Engineer: The target is an ACB (acyl-CoA-binding) domain-containing protein from seed plants, possibly just one domain of it. The site is a mostly helical surface with a few loop residues, and the binder is a nanobody.

Target sequence: MALKEEFEEHVDKAKTLPESKLTDDNKLKLYGLYKQATGGSISDTTVPAMFDNLKEKAKWNAWKAVEWKSQEEARKDYITMVKQLLAAAAASSSR

Starting nanobody: DVQLQASGGGSVQAGGSLRLSCVASQNISNINFVGWYRQVPGSQRERVALIFDGSPLYAGSVEGRFTISRDNAKNSIYLQMNNLKPEDSAVYYCRADRDGIYWGQGTQVTVSS

The two are predicted to dock like this:
Amino acid sequence: MALKEEFEEHVDKAKTLPESKLTDDNKLKLYGLYKQATGGSISDTTVPAMFDNLKEKAKWNAWKAVEWKSQEEARKDYITMVKQLLAAAAASSSR
Amino acid sequence: DVQLQASGGGSVQAGGSLRLSCVASQNISNINFVGWYRQVPGSQRERVALIFDGSPLYAGSVEGRFTISRDNAKNSIYLQMNNLKPEDSAVYYCRADRDGIYWGQGTQVTVSS
């Protein structure tokens, strides 16, 4: 209950991150954790070899990399990563 | 900061091969996202090939013809381009993501029919 609410809060906070601080590496990692945290199953998605779009292939692989995590573990990891990115963004702006 | 130096571009006939290299100024073994992009004038830079979480991924237009690789000991990222076509002509940029997004300066590839 509290974890789910904290997760949803950090999904919203992630939208406030500056684009210059969101690398594709971080976006893909957050995407994978988000999909796992929200109860999606990787078996419900199209296999990447059927896509021409490289971005979609990368997103599917990012989710596959965390498919072994429970929803609860994915929520915790998502929250942690957003907190770390927010701290990094704040450190850059304070100079 | 990571500085990336791209090289290996040039002019070749259709059907030819080129190997692009990108040397990083720092150890890249801890970098999880690297890639090659290309751009023709007047268009957005497009993704060509990536290594993400150890897995190489390719745009459909180059799959089977291009191979991305990395050599962490040499701090280098490579793109082997085989069976080149005129539509592969572009400026090719390497990229690495760490604490920010880092781009190489680009290397021109020109494929004549």

Analyst: The site spans two stretches of the target, Ser20 to Lys29 and Asp52 to Ala65, both mixing charged and hydrophobic side chains. Numbering runs sequentially along each chain and follows no antibody scheme. All structures and binding effects here are computed, not measured. Each variant is compared with its parent, the best design up to that point.

Engineer: What does p.Asn32Asp do in the binder's CDR1?

Analyst: Asn32 hydrogen-bonds to target Asp25 and rests against target Lys29. The mutation brings a large predicted loss, and the variant has no reliable bound arrangement. Aspartate cannot donate that hydrogen bond and probably repels Asp25. Asn32 stays.

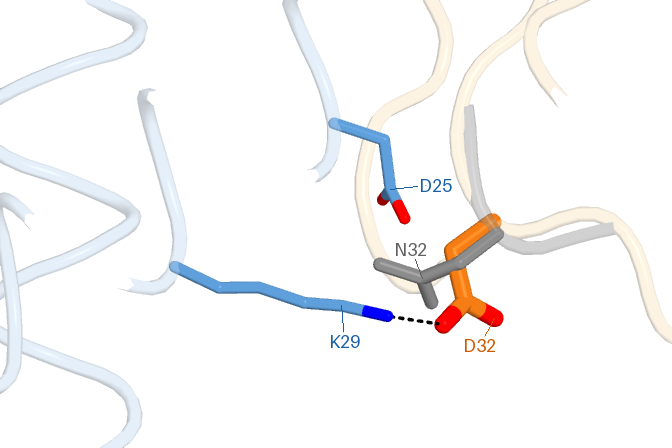
The p.Asn32Asp site with target Asp25 and Lys29, showing the old side chain in gray, the new one in orange and target residues in blue. In every panel, a dashed line is a polar contact in that particular model; the discussion ignores those that don't recur across predictions.

Engineer: And its neighbor, with p.Phe33Pro?

Analyst: The binder's Phe33 ring lies across target Asp24, Asp25 and Leu28. Predicted binding is sharply reduced, with no trustworthy placement of the nanobody. Proline gives up the broad ring surface and restricts the backbone, and either could be responsible.

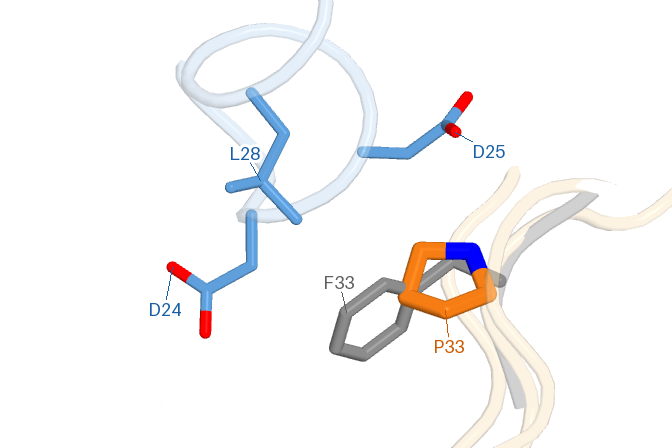
The p.Phe33Pro variant laid onto the parent's pose, with target Asp24, Asp25 and Leu28.

Engineer: How does p.Asp97Ser fare in CDR3?

Analyst: Binder Asp97 touches target Thr23 and Asp25 and hydrogen-bonds to the target backbone at Asp24 and Asp25. Serine is strongly disfavored by the calculation, and no convincing complex emerges. A carboxylate can accept bonds from adjacent backbone NH groups at the start of a helix, which a short hydroxyl side chain probably cannot match.

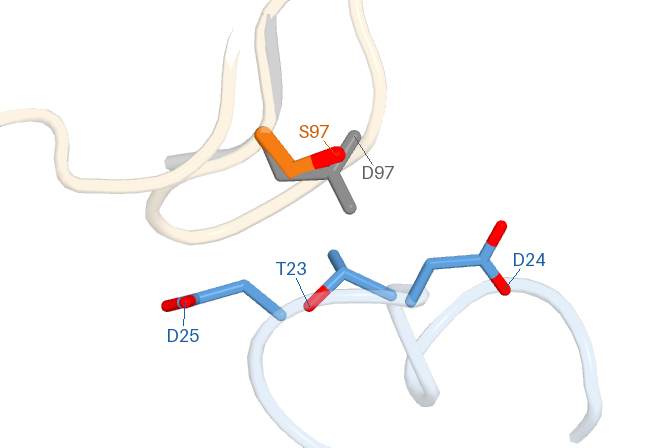
The p.Asp97Ser variant overlaid on the parent's pose, with target Thr23, Asp24 and Asp25.

Engineer: What about p.Leu50Arg in CDR2?

Analyst: Binder Leu50 makes a hydrophobic contact with target Leu54. The predicted effect is strongly negative, and the binding geometry becomes uncertain. A long, charged side chain likely fits poorly where two leucines meet. The starting design remains the parent.

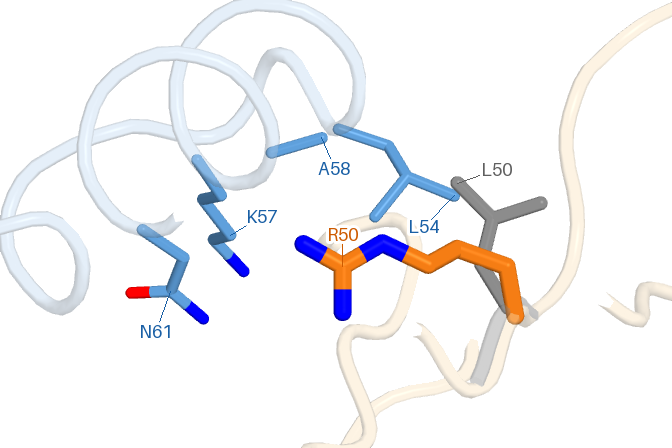
The p.Leu50Arg variant placed on the parent's pose, with target Leu54, Lys57, Ala58 and Asn61.

Engineer: What happens with p.Ala59Glu?

Analyst: Ala59, in the binder's CDR2, only grazes target Asp52 and Leu54. Predicted binding is improved. Glu59 lies against Leu54 and hydrogen-bonds to its backbone, so the longer side chain seems to span a gap that alanine leaves open. This variant becomes the parent.

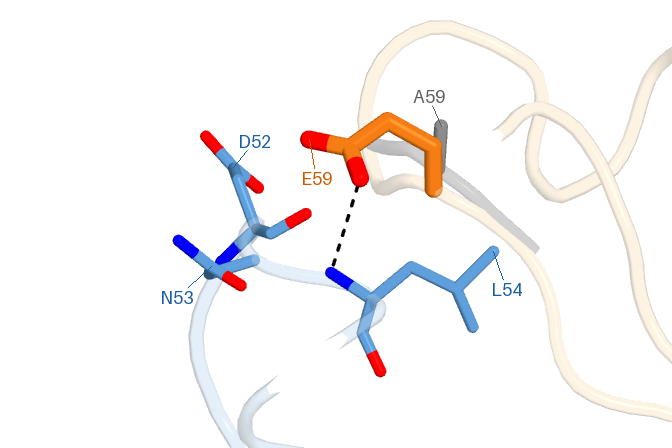
The p.Ala59Glu site with target Asp52, Asn53 and Leu54.

Engineer: With Glu59 in place, how does p.Leu50Arg behave?

Analyst: Binder Leu50 still sits against target Leu54, and replacing it is again expected to reduce affinity greatly. No dependable pose results. Although Glu59 also contacts Leu54, having an acid in the area evidently does not compensate for arginine, so Leu50 is kept.

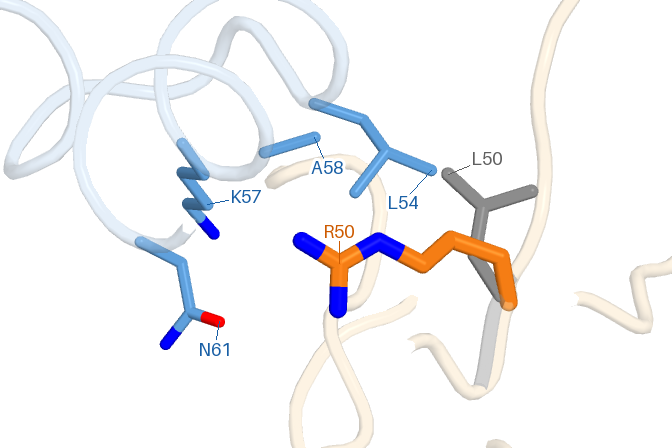
The p.Leu50Arg variant laid onto the parent's pose, with target Leu54, Lys57, Ala58 and Asn61.

Engineer: What does p.Phe33Ile give?

Analyst: In this parent, binder Phe33 still covers target Asp24, Asp25 and Leu28. The result is a large predicted loss, without a well-defined complex. Hydrophobicity alone appears insufficient, perhaps because branched isoleucine lacks the reach and flat face of the ring.

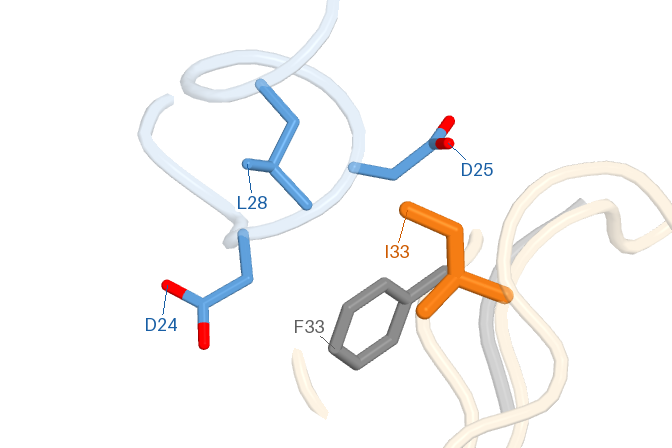
The p.Phe33Ile variant overlaid on the parent's pose, with target Asp24, Asp25 and Leu28.

Engineer: And p.Tyr58Phe, in CDR2?

Analyst: Binder Tyr58 uses its backbone to hydrogen-bond with target Lys57. Predicted binding is essentially unchanged. Phe58 makes the same bond, which suggests that the hydroxyl contributes little. The parent keeps Tyr58.

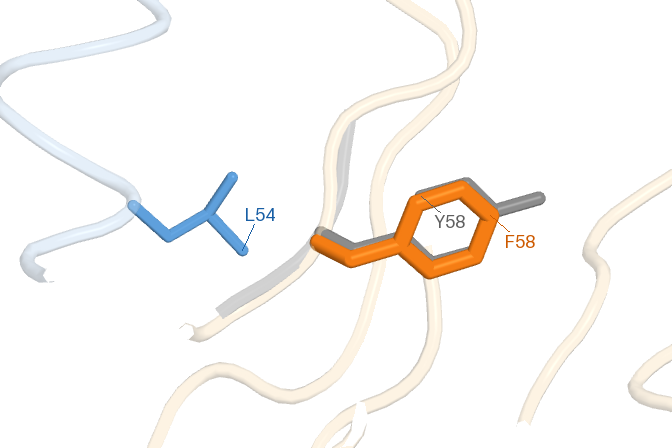
The p.Tyr58Phe site with target Leu54.

Engineer: What if the ring is removed, with p.Tyr58Leu?

Analyst: The contact in question is again the bond from the binder's backbone to target Lys57, and the predicted effect is about neutral. That bond persists, and binder Leu57 gains a contact with Lys57 that brings no evident benefit. A main-chain interaction would explain why both replacements are tolerated. This mutation is not carried forward either.

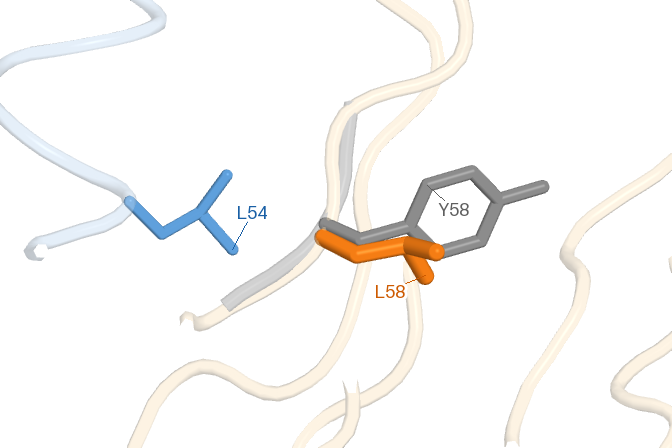
The p.Tyr58Leu site with target Leu54.

Engineer: How does p.Phe33His compare with the parent?

Analyst: It replaces the binder's phenyl ring over target Asp24, Asp25 and Leu28, and the calculation strongly disfavors it. The nanobody cannot be placed with confidence. Histidine is aromatic but smaller and more polar, so it may cover Leu28 less well.

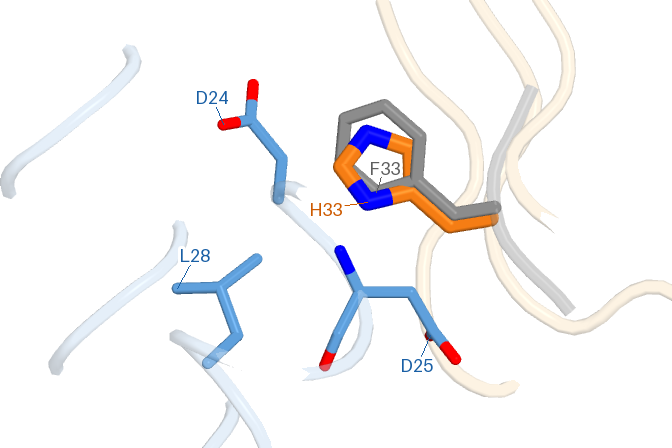
The p.Phe33His site with target Asp24, Asp25 and Leu28.

Engineer: What comes of p.Leu57Phe in CDR2?

Analyst: In the current parent, binder Leu57 nestles against target Ala58 and Asn61. Predicted binding is much reduced, and no reliable docking remains. The space against this helix may be too tight for a larger, rigid ring, though a single substitution cannot establish that.

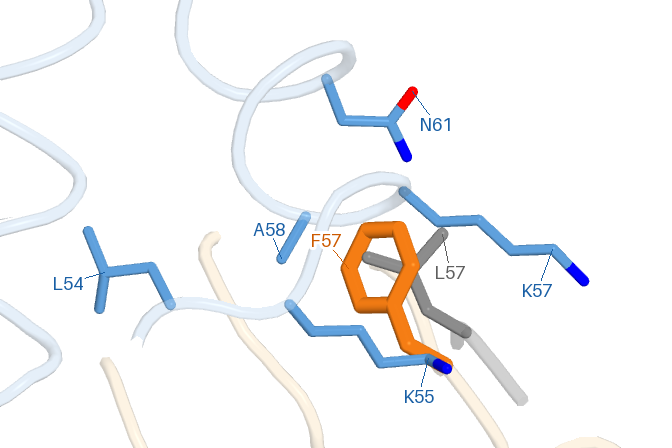
The p.Leu57Phe site with target Leu54, Lys55, Lys57, Ala58 and Asn61.

Engineer: What about p.Asp97His?

Analyst: Binder Asp97 holds the backbone of target Asp24 and Asp25 while touching Thr23 and Asp25. The predicted effect is strongly negative, leaving the bound position unresolved. Since the smaller serine and the bulkier histidine both fare badly, the likely requirement is a compact carboxylate that can engage both backbone groups.

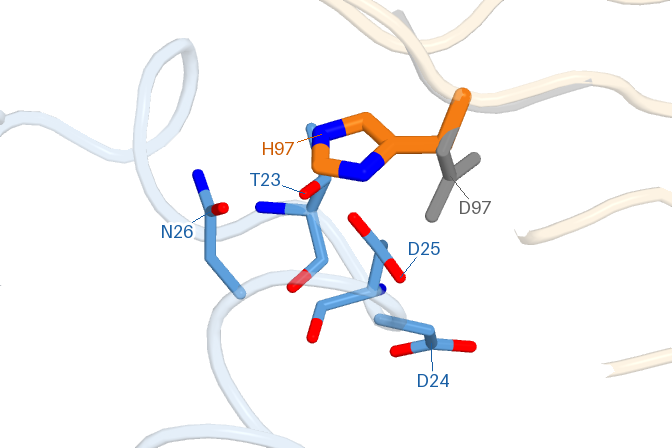
The p.Asp97His variant placed on the parent's pose, with target Thr23, Asp24, Asp25 and Asn26.

Engineer: And p.Phe33Tyr?

Analyst: Binder Phe33 rests on target Asp24, Asp25 and Leu28, and this mutation is expected to enhance affinity. Tyr33 preserves those contacts and adds a hydrogen bond to Asp24. It plausibly helps by keeping the six-membered aromatic ring, which proline, isoleucine and histidine lack, while offering a donor to the acid. The new parent carries p.Phe33Tyr + p.Ala59Glu.

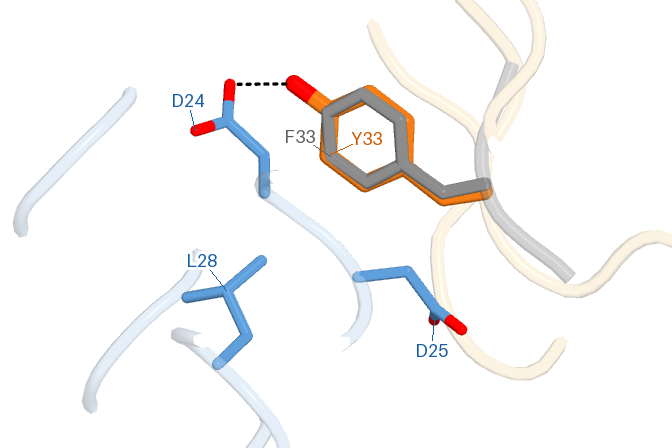
The p.Phe33Tyr site with target Asp24, Asp25 and Leu28.

Engineer: What does p.Arg95Ser do in CDR3?

Analyst: Binder Arg95 lies against target Asp24 and forms a salt bridge with it. A large predicted loss follows, with no credible bound arrangement. Serine has neither the charge nor the length for that pairing, which probably explains the result.

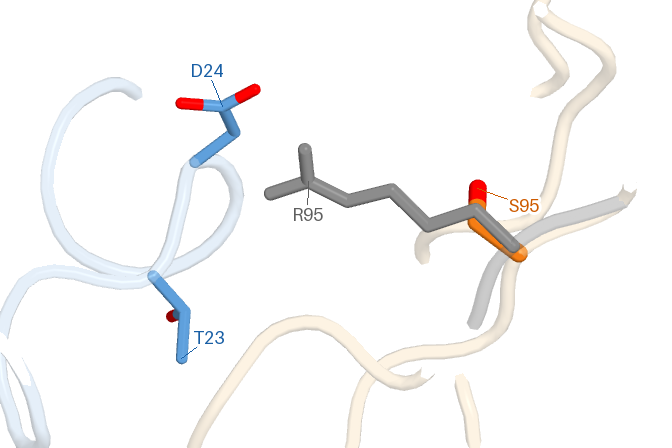
The p.Arg95Ser variant laid onto the parent's pose, with target Thr23 and Asp24.

Engineer: How does p.Tyr33Arg fare?

Analyst: Binder Tyr33 hydrogen-bonds to target Asp24 and covers Asp24, Asp25 and Leu28. Arginine is heavily disfavored by the calculation, and the complex is no longer clearly defined. A positive charge might seem suited to the target's aspartates, but it apparently cannot make up for the fit of the ring. Tyr33 stays.

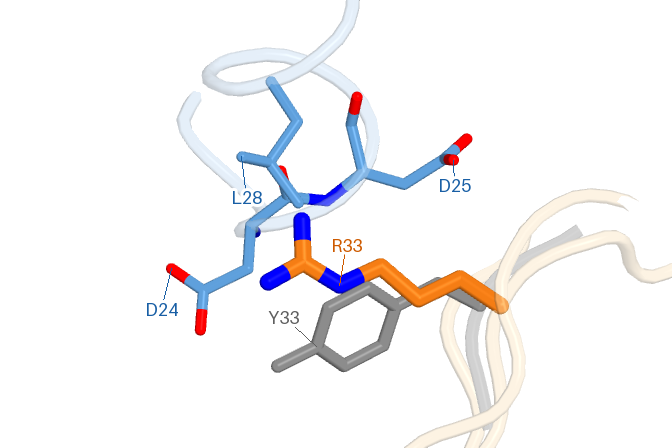
The p.Tyr33Arg variant overlaid on the parent's pose, with target Asp24, Asp25 and Leu28.

Engineer: What happens with p.Asn32Arg?

Analyst: Binder Asn32 still bonds to target Asp25 and touches target Lys29. Predicted binding is greatly reduced. Arg32 does contact Asp25 and form a salt bridge with it, and binder Phe52 gains a contact with Asp25, but the new positive charge sits close to Lys29. Together with the aspartate variant, this suggests that either charge meets a repelling neighbor here, whereas a neutral amide suits both.

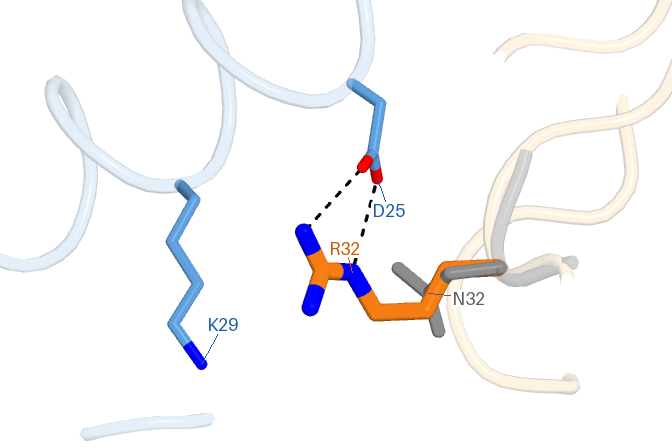
The p.Asn32Arg site with target Asp25 and Lys29.

Engineer: And p.Arg95Gln?

Analyst: Binder Arg95 supplies both packing and a salt bridge at target Asp24. The mutation is expected to reduce affinity by a wide margin. Gln95 makes no consistent contact with the target, and binder Glu59 loses its packing against target Leu54. As with serine, the missing charge and reach are the likely cause, although the contacts do not explain the change at Glu59. The parent is retained.

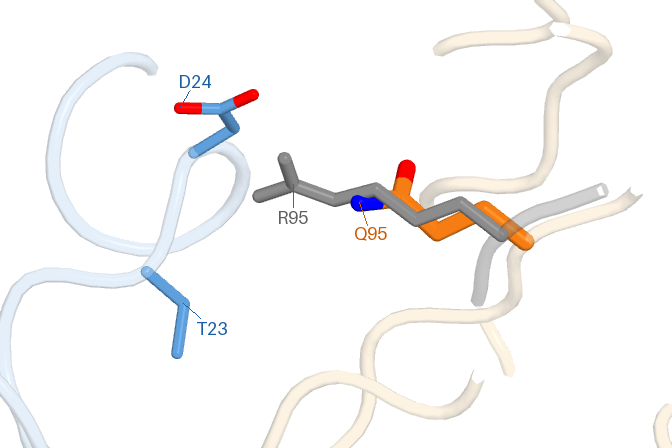
The p.Arg95Gln site with target Thr23 and Asp24.

Engineer: Which design comes out best overall?

Analyst: It is p.Phe33Tyr + p.Ala59Glu, with this sequence: DVQLQASGGGSVQAGGSLRLSCVASQNISNINYVGWYRQVPGSQRERVALIFDGSPLYEGSVEGRFTISRDNAKNSIYLQMNNLKPEDSAVYYCRADRDGIYWGQGTQVTVSS

Its predicted binding is greatly improved over the starting nanobody, though confidence in the modelled interface is moderate. In this model, binder Tyr37 also hydrogen-bonds to target Asp24, and binder Gly60 forms a backbone-to-backbone hydrogen bond with target Asp52. Binder Glu59 still lies against target Leu54, but its hydrogen bond to that backbone no longer appears, so the packing is the more consistent feature.

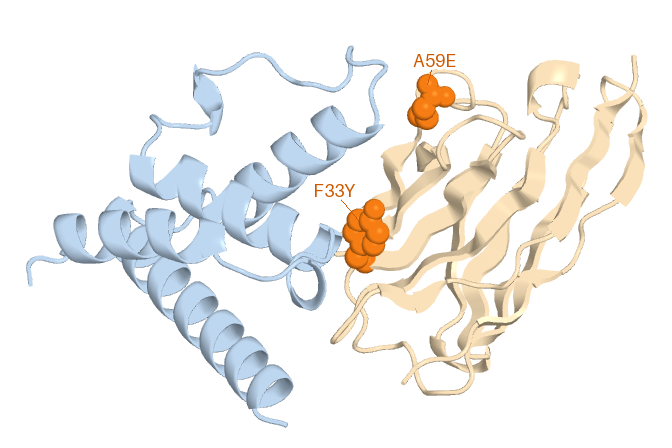
The whole final complex, with the target in pale blue, the binder in pale orange and the side chains from p.Phe33Tyr + p.Ala59Glu as orange spheres.

Engineer: What does this target want from a binder?

Analyst: The predictions favor a close chemical match around target Asp24 and Asp25. On the binder, that means arginine at 95 for the salt bridge, aspartate at 97 for the target backbone, and a neutral amide at 32 beside target Asp25 and Lys29. At binder position 33 they favor a six-membered aromatic ring that reaches target Leu28, preferably tyrosine with its bond to Asp24.

Along the target's other stretch, they favor leucine at binder position 50 and glutamate at 59, both against target Leu54, and leucine at 57 against target Ala58 and Asn61. Binder position 58 acts through its backbone and accepts tyrosine, phenylalanine or leucine. The modelled framework salt bridges, binder Arg47 to target Asp24 and binder Glu63 to target Lys57, may contribute too, but no variant tests them.

The changes to avoid in the binder, according to the predictions, are a charge of either sign at 32, loss of the six-membered ring at 33, arginine at 50, a bulky ring at 57, and giving up the charged side chains at 95 and 97. Although the target presents adjacent aspartates, adding positive charge near them is not enough by itself: shape and neighboring charges appear to matter as well.